# Redesigning a minibinder against a ferritin-like protein

The binder covered a broad, mostly helical surface of a ferritin-like domain-containing protein from Enterobacteriaceae, where hydrophobic patches lay beside a cluster of glutamates. All structures and binding outcomes described here came from computation, and none was measured.

Target sequence: HRALSEHKTLSISWSHYLEGLIEEANEVIESTEKNEVRDAALIAAAQKVEHYEIASYGTLATLAEQLGYRKAAKLLKETLEEEKATDIKLTDLAINNVNKKAENKA

Starting binder, 92 residues: QDRSIKTIAAVLNITFNKDSGKLTEDEFEEIKSLIREEAEEQKKPKPGSDDDEEIYNEVAAEFLSMLEEIHVELQKFYKKRQRIYERLLENQ

Here is the predicted structure of the unmutated complex.
């Protein structure tokens, strides 16, 4: 029953976190002018979502392995690796956006 | 203007591409099926084991409940995120 207690805690915490991310994204859209600053904020918001997915699938994969669900754990780990690759792509996009700002300073 | 549209399109492509690792409904059902199958295999007698068969059912049910709740919450989040990005494109 430890798994049930952890499940309830995870669900409540992540639900509130997701709602906060959505509200943050709305504020960026409504208050930020359409420019490089808004683009950077959108990339950051998208990256926060990917970090939540990494944590969620990582927890599920780890628990599945500990519980002996070997085949299920393999599929969850494959999904986890794809989410990590998405995070790298978003990081690269953010770096390119920062480089464009540095060039504009000149 | 064109620069902002390209960035939004890149974010959408990166975050909604199936290659980004999001579970499809088929993959979700397959994972649930595998968990049920593997829990059933755990019930089989093992040399030297006195495991309570019902514990394997309880653990599997708890894990499946957690898996499904996370999956449902992620699907709600993806729908809200999609609407936010669509509004952003409309305001370009």
């Amino acid at each position: 029953h430890r798994a049930l207690s952890e499940h309830k805690t995870l669900s409540i915490s992540w639900s509130h976190y997701l709602e906060g991310l959505i509200e943050e994204a709305n504020e960026v859209i409504e208050s930020t002018e359409k420019n490089e600053v808004r683009d950077a904020a959108l990339i950051a918001a998208a990256q926060k979502v990917e970090h939540y997915e990494i944590a969620s699938y990582g927890t599920l994969a780890t628990l599945a392995e500990q519980l002996g669900y070997r085949k299920a754990a393999k599929l969850l780990k494959e999904t986890l690796e794809e989410e990590k690759a998405t995070d790298i792509k978003l990081t690269d996009l953010a770096i390119n956006n920062v480089n464009k700002k540095a060039e504009n300073k000149a | 203007q064109d620069r902002s549209i390209k960035t939004i399109a890149a974010v959408l492509n990166i975050t909604f591409n199936k290659d980004s690792g999001k579970l499809t409904e088929d993959e979700f059902e397959e994972i649930k099926s595998l968990i049920r199958e593997e829990a059933e295999e755990q019930k089989k007698p093992k040399p030297g084991s006195d495991d309570d068969e019902e514990i394997y059912n309880e653990v599997a049910a708890e894990f499946l409940s957690m898996l499904e709740e996370i999956h449902v919450e992620l699907q709600k989040f993806y729908k809200k995120r999609q609407r936010i990005y669509e509004r952003l494109l409309e305001n370009q």

The binder's first helix lay against target I43, L90 and L93, and the following loop reached target E50 and E83. Its second helix covered target Y69, A72 and L75, while the long third helix ran from target L67 past L60 and Y57 to I29. Each round made its replacements in the best design so far.

Round 1. K22E+E38D+E69V was predicted to impair binding and was dropped. Binder K22 had formed a salt bridge with target E50 and a backbone hydrogen bond to E83. Glutamate lost both and brought negative charge to an acidic patch, a plausible cause of the setback. The shorter D38 kept target Y69 but lost R70 and K71, while binder position 69 still only grazed target S11.

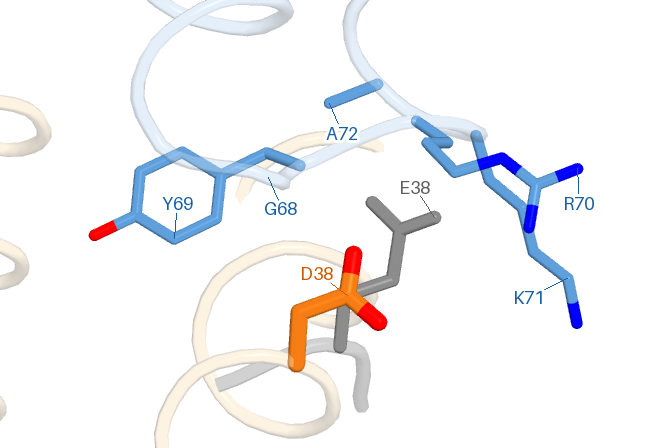
E38D, with the old side chain in gray, the new one in orange, and target Y69, R70, K71 and their neighbors in blue. These views use one predicted model apiece and draw its polar contacts as dashes; only those that persist from model to model count as bonds in the text.

Round 2. I35L+E38V was predicted to impair binding severely and was rejected. Binder I35 had rested against target Y69 and A72, and binder E38 had hydrogen-bonded to the backbone of target R70 and K71. A valine side chain cannot make such bonds, but the variant could not be placed reliably, so the cause remained uncertain.

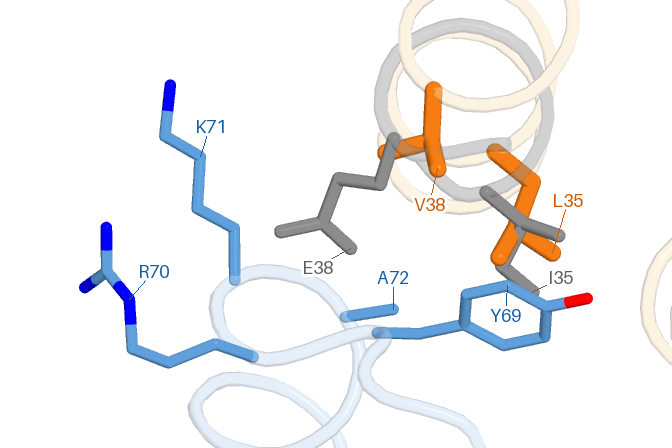
I35L+E38V laid onto the earlier design's pose, beside target Y69, R70, K71 and A72.

Round 3. A60L+E62L left predicted binding about the same and was not kept. Binder position 60 lost its backbone hydrogen bond to target Y69, and L62 met target L4 as the glutamate had. A new salt bridge between binder R3 and target D39 may have offset the loss.

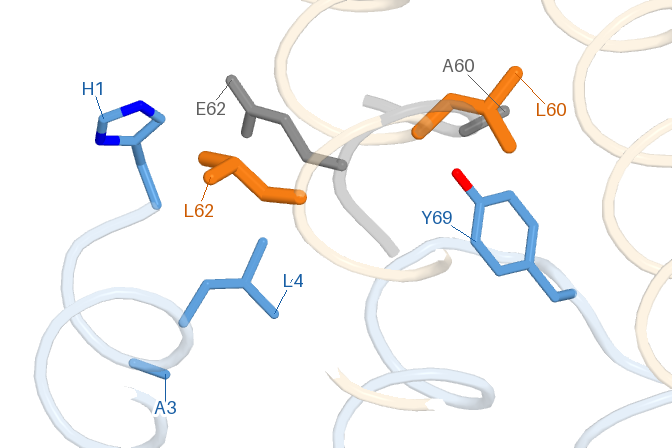
A60L+E62L with target H1, A3, L4 and Y69.

Round 4. E69R+E73L made little difference to predicted binding, so the starting design stayed. Both glutamates had only skimmed the target, whereas R69 lay against target S15 and L73 against target S15, L18 and E19. The binder also shifted, and its first helix traded old contacts for new ones.

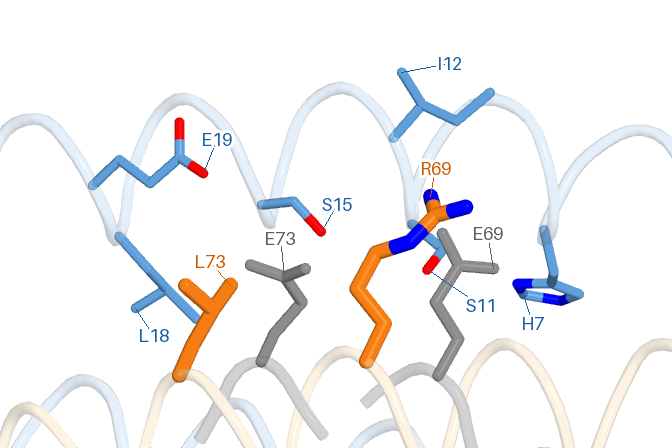
E69R+E73L near target S11, S15, L18 and E19.

Round 5. With E62S+L88M+N91L, predicted binding was essentially unchanged, and nothing was retained. Binder S62 still met target L4, M88 kept target L42 while exchanging R38 for I29, and position 91 still only brushed target K34.

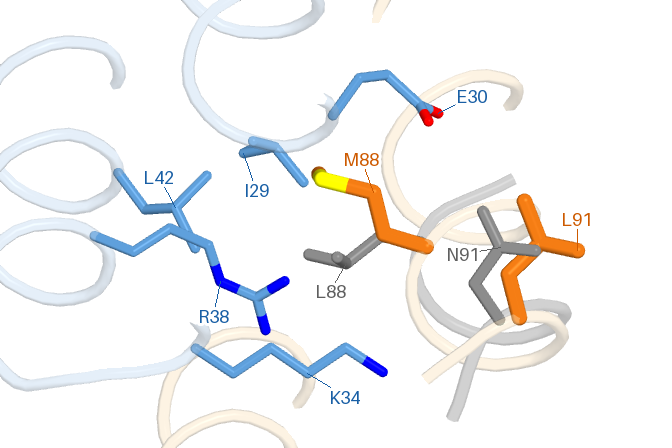
L88M+N91L with target I29, K34, R38 and L42.

Round 6. E38D+E62R+R81Q was predicted to improve binding and became the best design so far. Binder D38 kept target Y69 and the bond to the R70 backbone but lost K71, and R62 stayed against target L4. Q81 retained target V49 while giving up the salt bridge to E50, and binder K22 gained one to target E53. These contacts did not clearly explain the gain, and no single replacement could be credited.

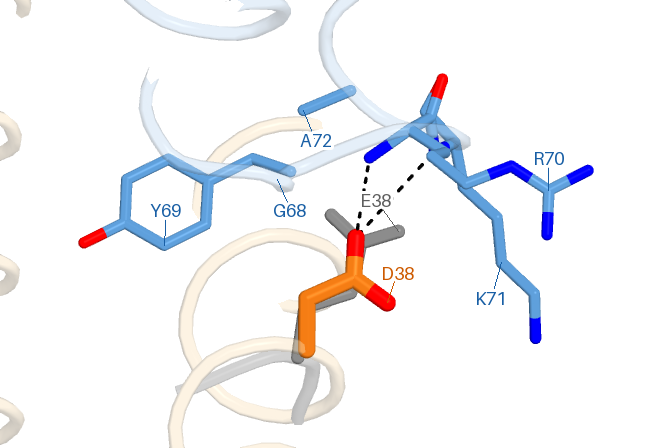
E38D beside target Y69, R70 and K71.

Round 7. D38S+E69Q+Q81I had no clear effect on predicted binding and was set aside. Binder S38 kept target Y69 without the bond to the R70 backbone, Q69 lost the hydrogen bond to target S11, and I81 left target V49. Those lost contacts therefore seemed dispensable.

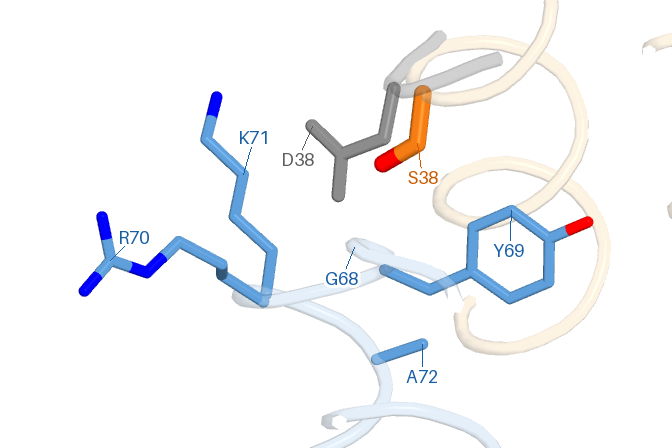
D38S beside target Y69, R70 and K71.

Round 8. A10I+L67G was predicted to impair binding and was discarded. Binder I10 met target L93 as alanine had, but G67 lost most of leucine's contact with target L60, and several first-helix contacts rearranged. Glycine removes hydrophobic bulk and tends to destabilize helices, making it a reasonable suspect, though its effect was not isolated.

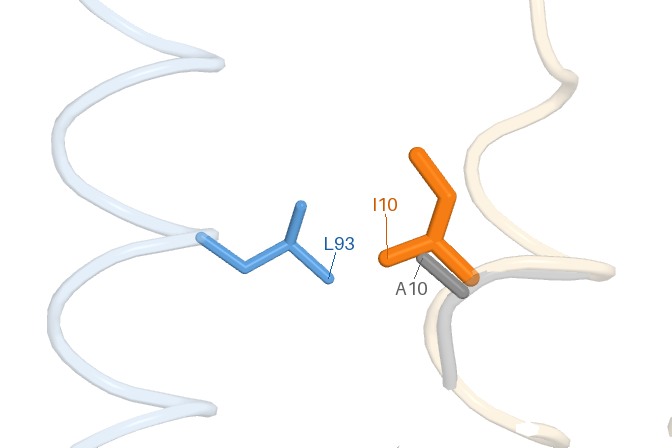
A10I with target L93.

Round 9. The combination I8L+D38P+L67M was predicted to impair binding and went no further. Binder M67 preserved the contact with target L60, but neither L8 nor P38 held a steady contact. Proline may have distorted the second helix, since binder L34 also lost target L75 and binder Q42 lost its bond to the target L67 backbone.

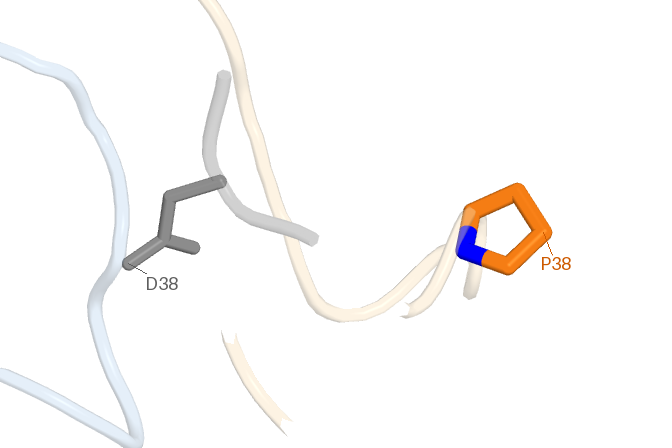
D38P, with the old binder laid onto the new pose and no target residue near enough to draw.

Round 10. Predicted binding held level with M66F+Y78F, which was not adopted. Binder F66 kept target H7, L60 and L63 and added T59. F78 still lay against target E53 but lacked the hydroxyl that had bonded to it, suggesting that this bond was not essential.

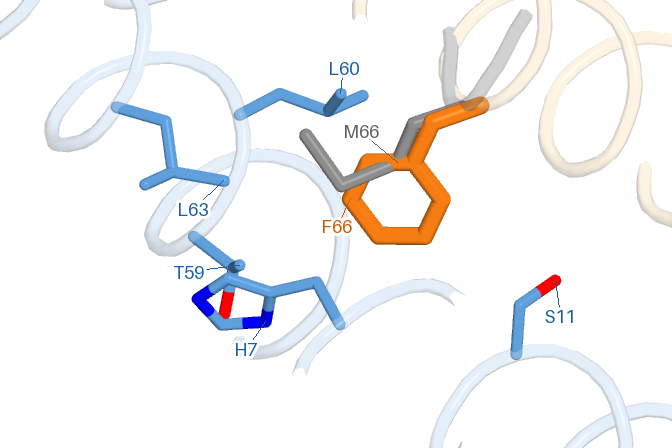
M66F among target H7, T59, L60 and L63.

Round 11. D38N+L74I was predicted neither to improve nor to impair binding and was left behind. Binder N38 stayed on target Y69 without bonding to the R70 backbone, much as serine had. I74 remained against target Y52 and Y57 and added E53, apparently an even exchange of hydrophobic side chains.

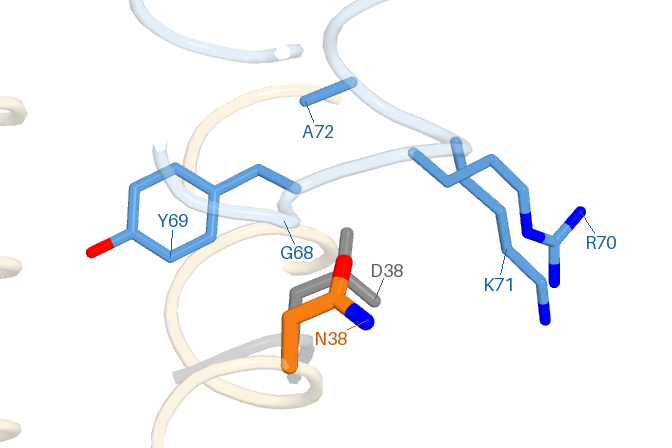
D38N beside target Y69, R70 and K71.

Round 12. E30M+E69H gave about the same predicted binding and was not kept. Although more hydrophobic, binder M30 made less contact with target L75 than glutamate had. H69 remained against target S11 and hydrogen-bonded to its backbone, preserving a polar contact there.

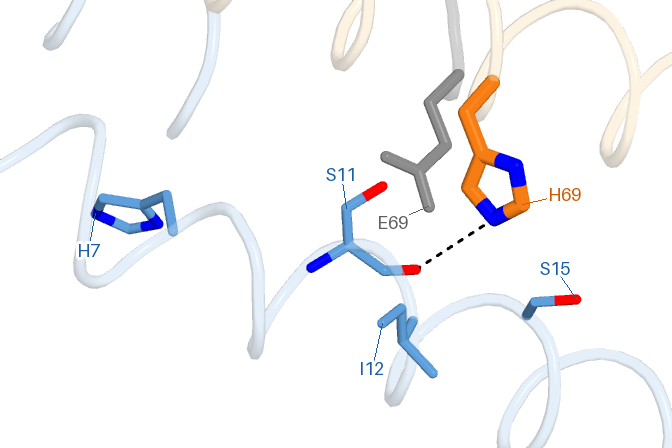
E69H near target H7, S11, I12 and S15.

Round 13. R3E+L74F scarcely altered predicted binding and was passed over. Binder E3 lost target K100 and only grazed D39. The larger F74 kept target Y52 and reached L18, E53 and S56 but left Y57, so the ring seemed to redistribute packing without a net benefit.

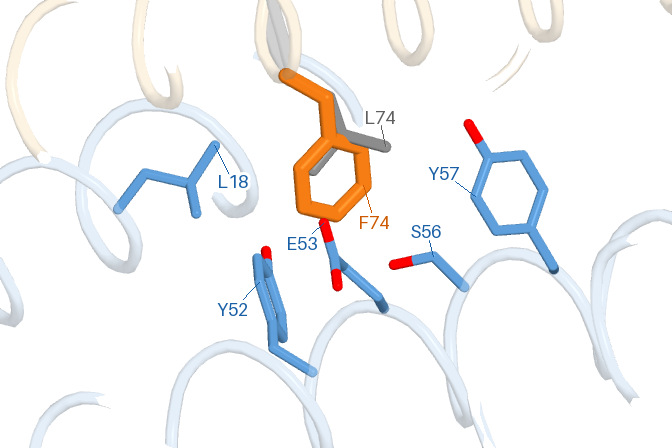
L74F among target L18, Y52, E53, S56 and Y57.

Round 14. After D38E+Q42I+Y78K, predicted binding was much as before, and the round 6 design stood. Binder E38 bonded to the backbone of target R70, K71 and A72, and K78 formed salt bridges with target E50 and E53. I42 exchanged a bond to the target L67 backbone for contact with G68 and Y69. The added polar bonds may only have repaid the cost of displacing water and losing other contacts.

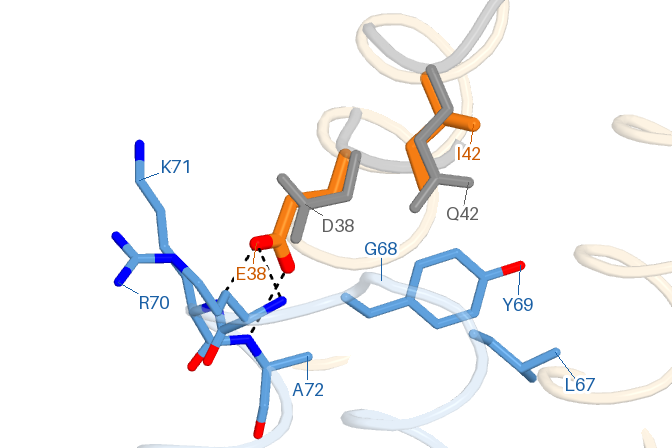
D38E+Q42I along target L67 through A72.

Round 15. K22Q+I31M+R62Q brought no appreciable change in predicted binding and was not retained. Binder M31 still met target L75 and L76, and Q62 still met target L4. Q22 lost the salt bridges to target E50 and E53 but made a backbone hydrogen bond to E83. Alongside round 1, this suggested that avoiding negative charge here mattered more than keeping positive charge.

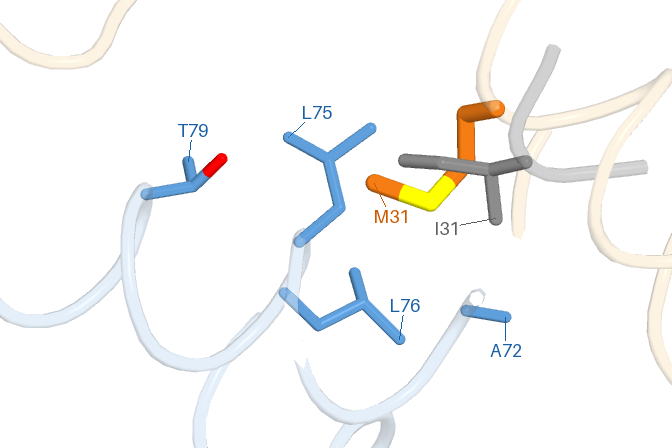
I31M with target A72, L75, L76 and T79.

Round 16. V11L+I84M was predicted to improve binding, and both replacements were carried forward. Binder position 11 moved from target I43 to L42 and L93, while position 84 moved from target I22 to A25 and I29. Binder S4 also gained a hydrogen bond to target R38. Leucine and methionine reach farther and suit helices better than the beta-branched residues they replaced, so either or both may have fitted these hydrophobic patches more closely.

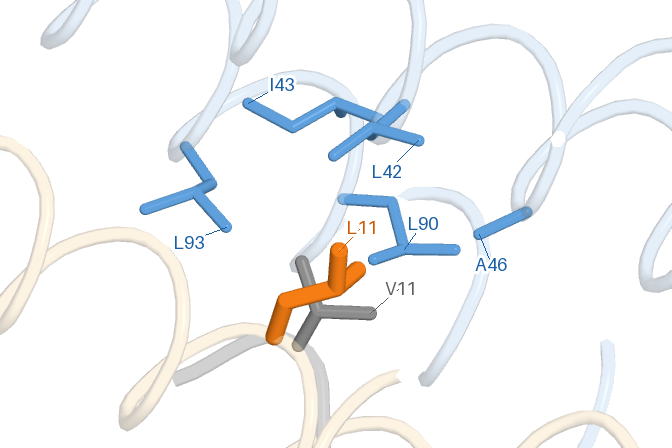
V11L among target L42, I43, A46, L90 and L93.

Round 17. Q1N+I70E+Q92L was predicted to impair binding greatly and was rejected. The binder's terminal residues hardly met the target before or after. I70 had lain against target S56 and L60, whereas E70 touched target W14 and hydrogen-bonded to S56, and binder M66 lost target L60 and L63. A charge in this largely hydrophobic region probably disrupted the packing.

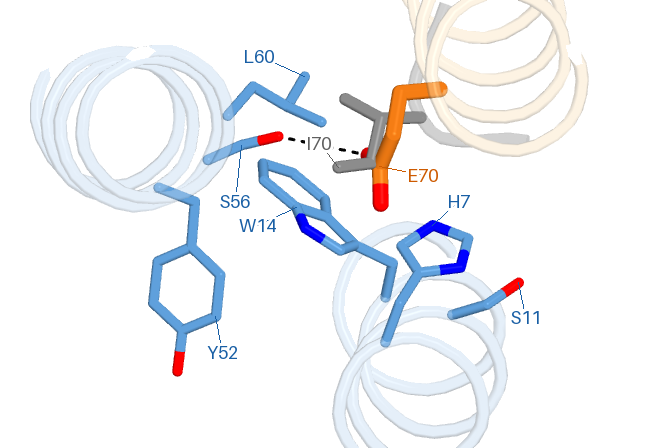
I70E near target W14, Y52, S56 and L60.

Round 18. T7I+S20Y+E73W was predicted to impair binding and was dropped. Binder I7 added target I43 and L93 to its contact with D39, and W73 met only target S15, as glutamate had. Y20 lay against target K89 but lost the backbone hydrogen bond to T86. Disturbing the binder's loop may have outweighed the extra hydrophobic contact.

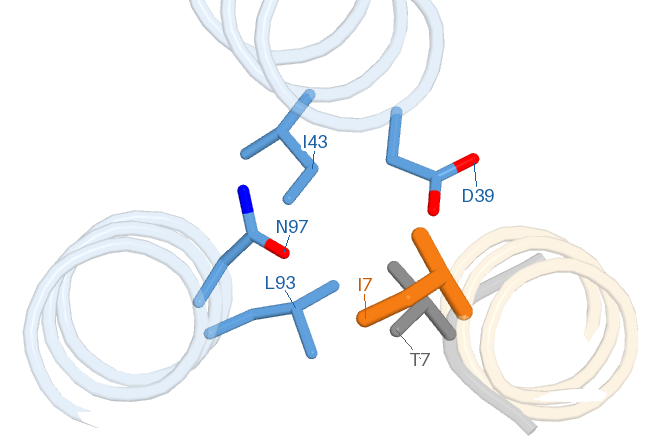
T7I with target D39, I43, L93 and N97.

Round 19. The pair I70E+H71F was predicted to impair binding and was not kept. Binder position 71 had no stable target contact in either form. E70 touched target W14, Y52 and L60 and hydrogen-bonded to Y52 and S56, yet binder M66 again lost target L60 and L63. The recurrence strengthened the inference that new hydrogen bonds could not compensate for a carboxylate at this position.

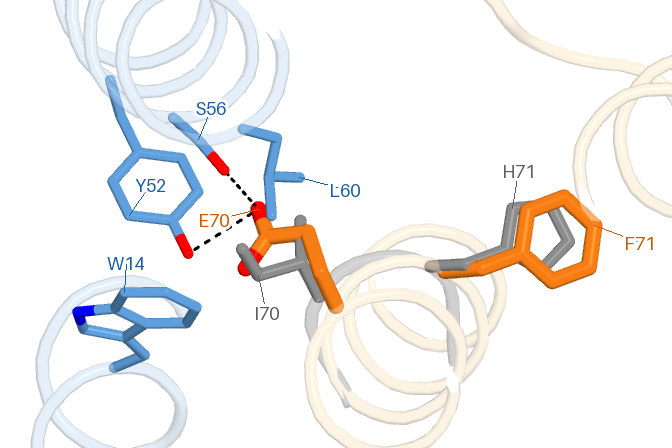
I70E+H71F with target W14, Y52, S56 and L60.

The best design overall came from round 16 and carried V11L+E38D+E62R+R81Q+I84M. It was predicted to bind far better than the starting design, with a confidently modelled interface.

Final sequence: QDRSIKTIAALLNITFNKDSGKLTEDEFEEIKSLIREDAEEQKKPKPGSDDDEEIYNEVAARFLSMLEEIHVELQKFYKKQQRMYERLLENQ

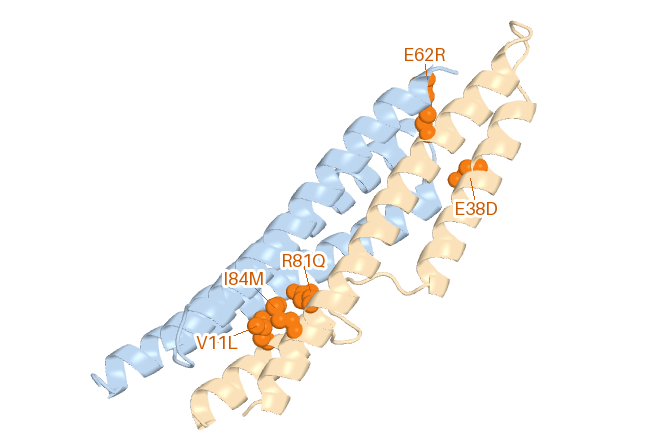
The whole final complex, with the target in pale blue, the binder in pale orange and side chains that differ from the start as orange spheres.

The predictions favored a hydrophobic center, with binder F63, M66, L67 and I70 gathered around target L60, and binder L74 against target Y52 and Y57. Binder I14, I31 and I35 extended the nonpolar contact across the other helices, although I14 and F63 were never varied. Longer hydrophobic side chains at binder positions 11 and 84 were favored as a pair, one reaching target L42 and L93 and the other A25 and I29. Binder D38, R62 and Q81 were favored as a set, though each could be exchanged in variants that held level. Binder position 38 accepted several polar side chains beside target Y69, and position 22 accepted lysine or glutamine near the target's glutamates.

The clearest thing to avoid was glutamate at binder position 70. Glutamate at 22, proline or valine at 38, glycine at 67 and tyrosine at 20 also appeared in designs predicted to bind less well, always alongside other replacements. Overall, the predictions favored well-fitted hydrophobic side chains on undisturbed helices, while extra hydrogen bonds and salt bridges brought no dependable gain.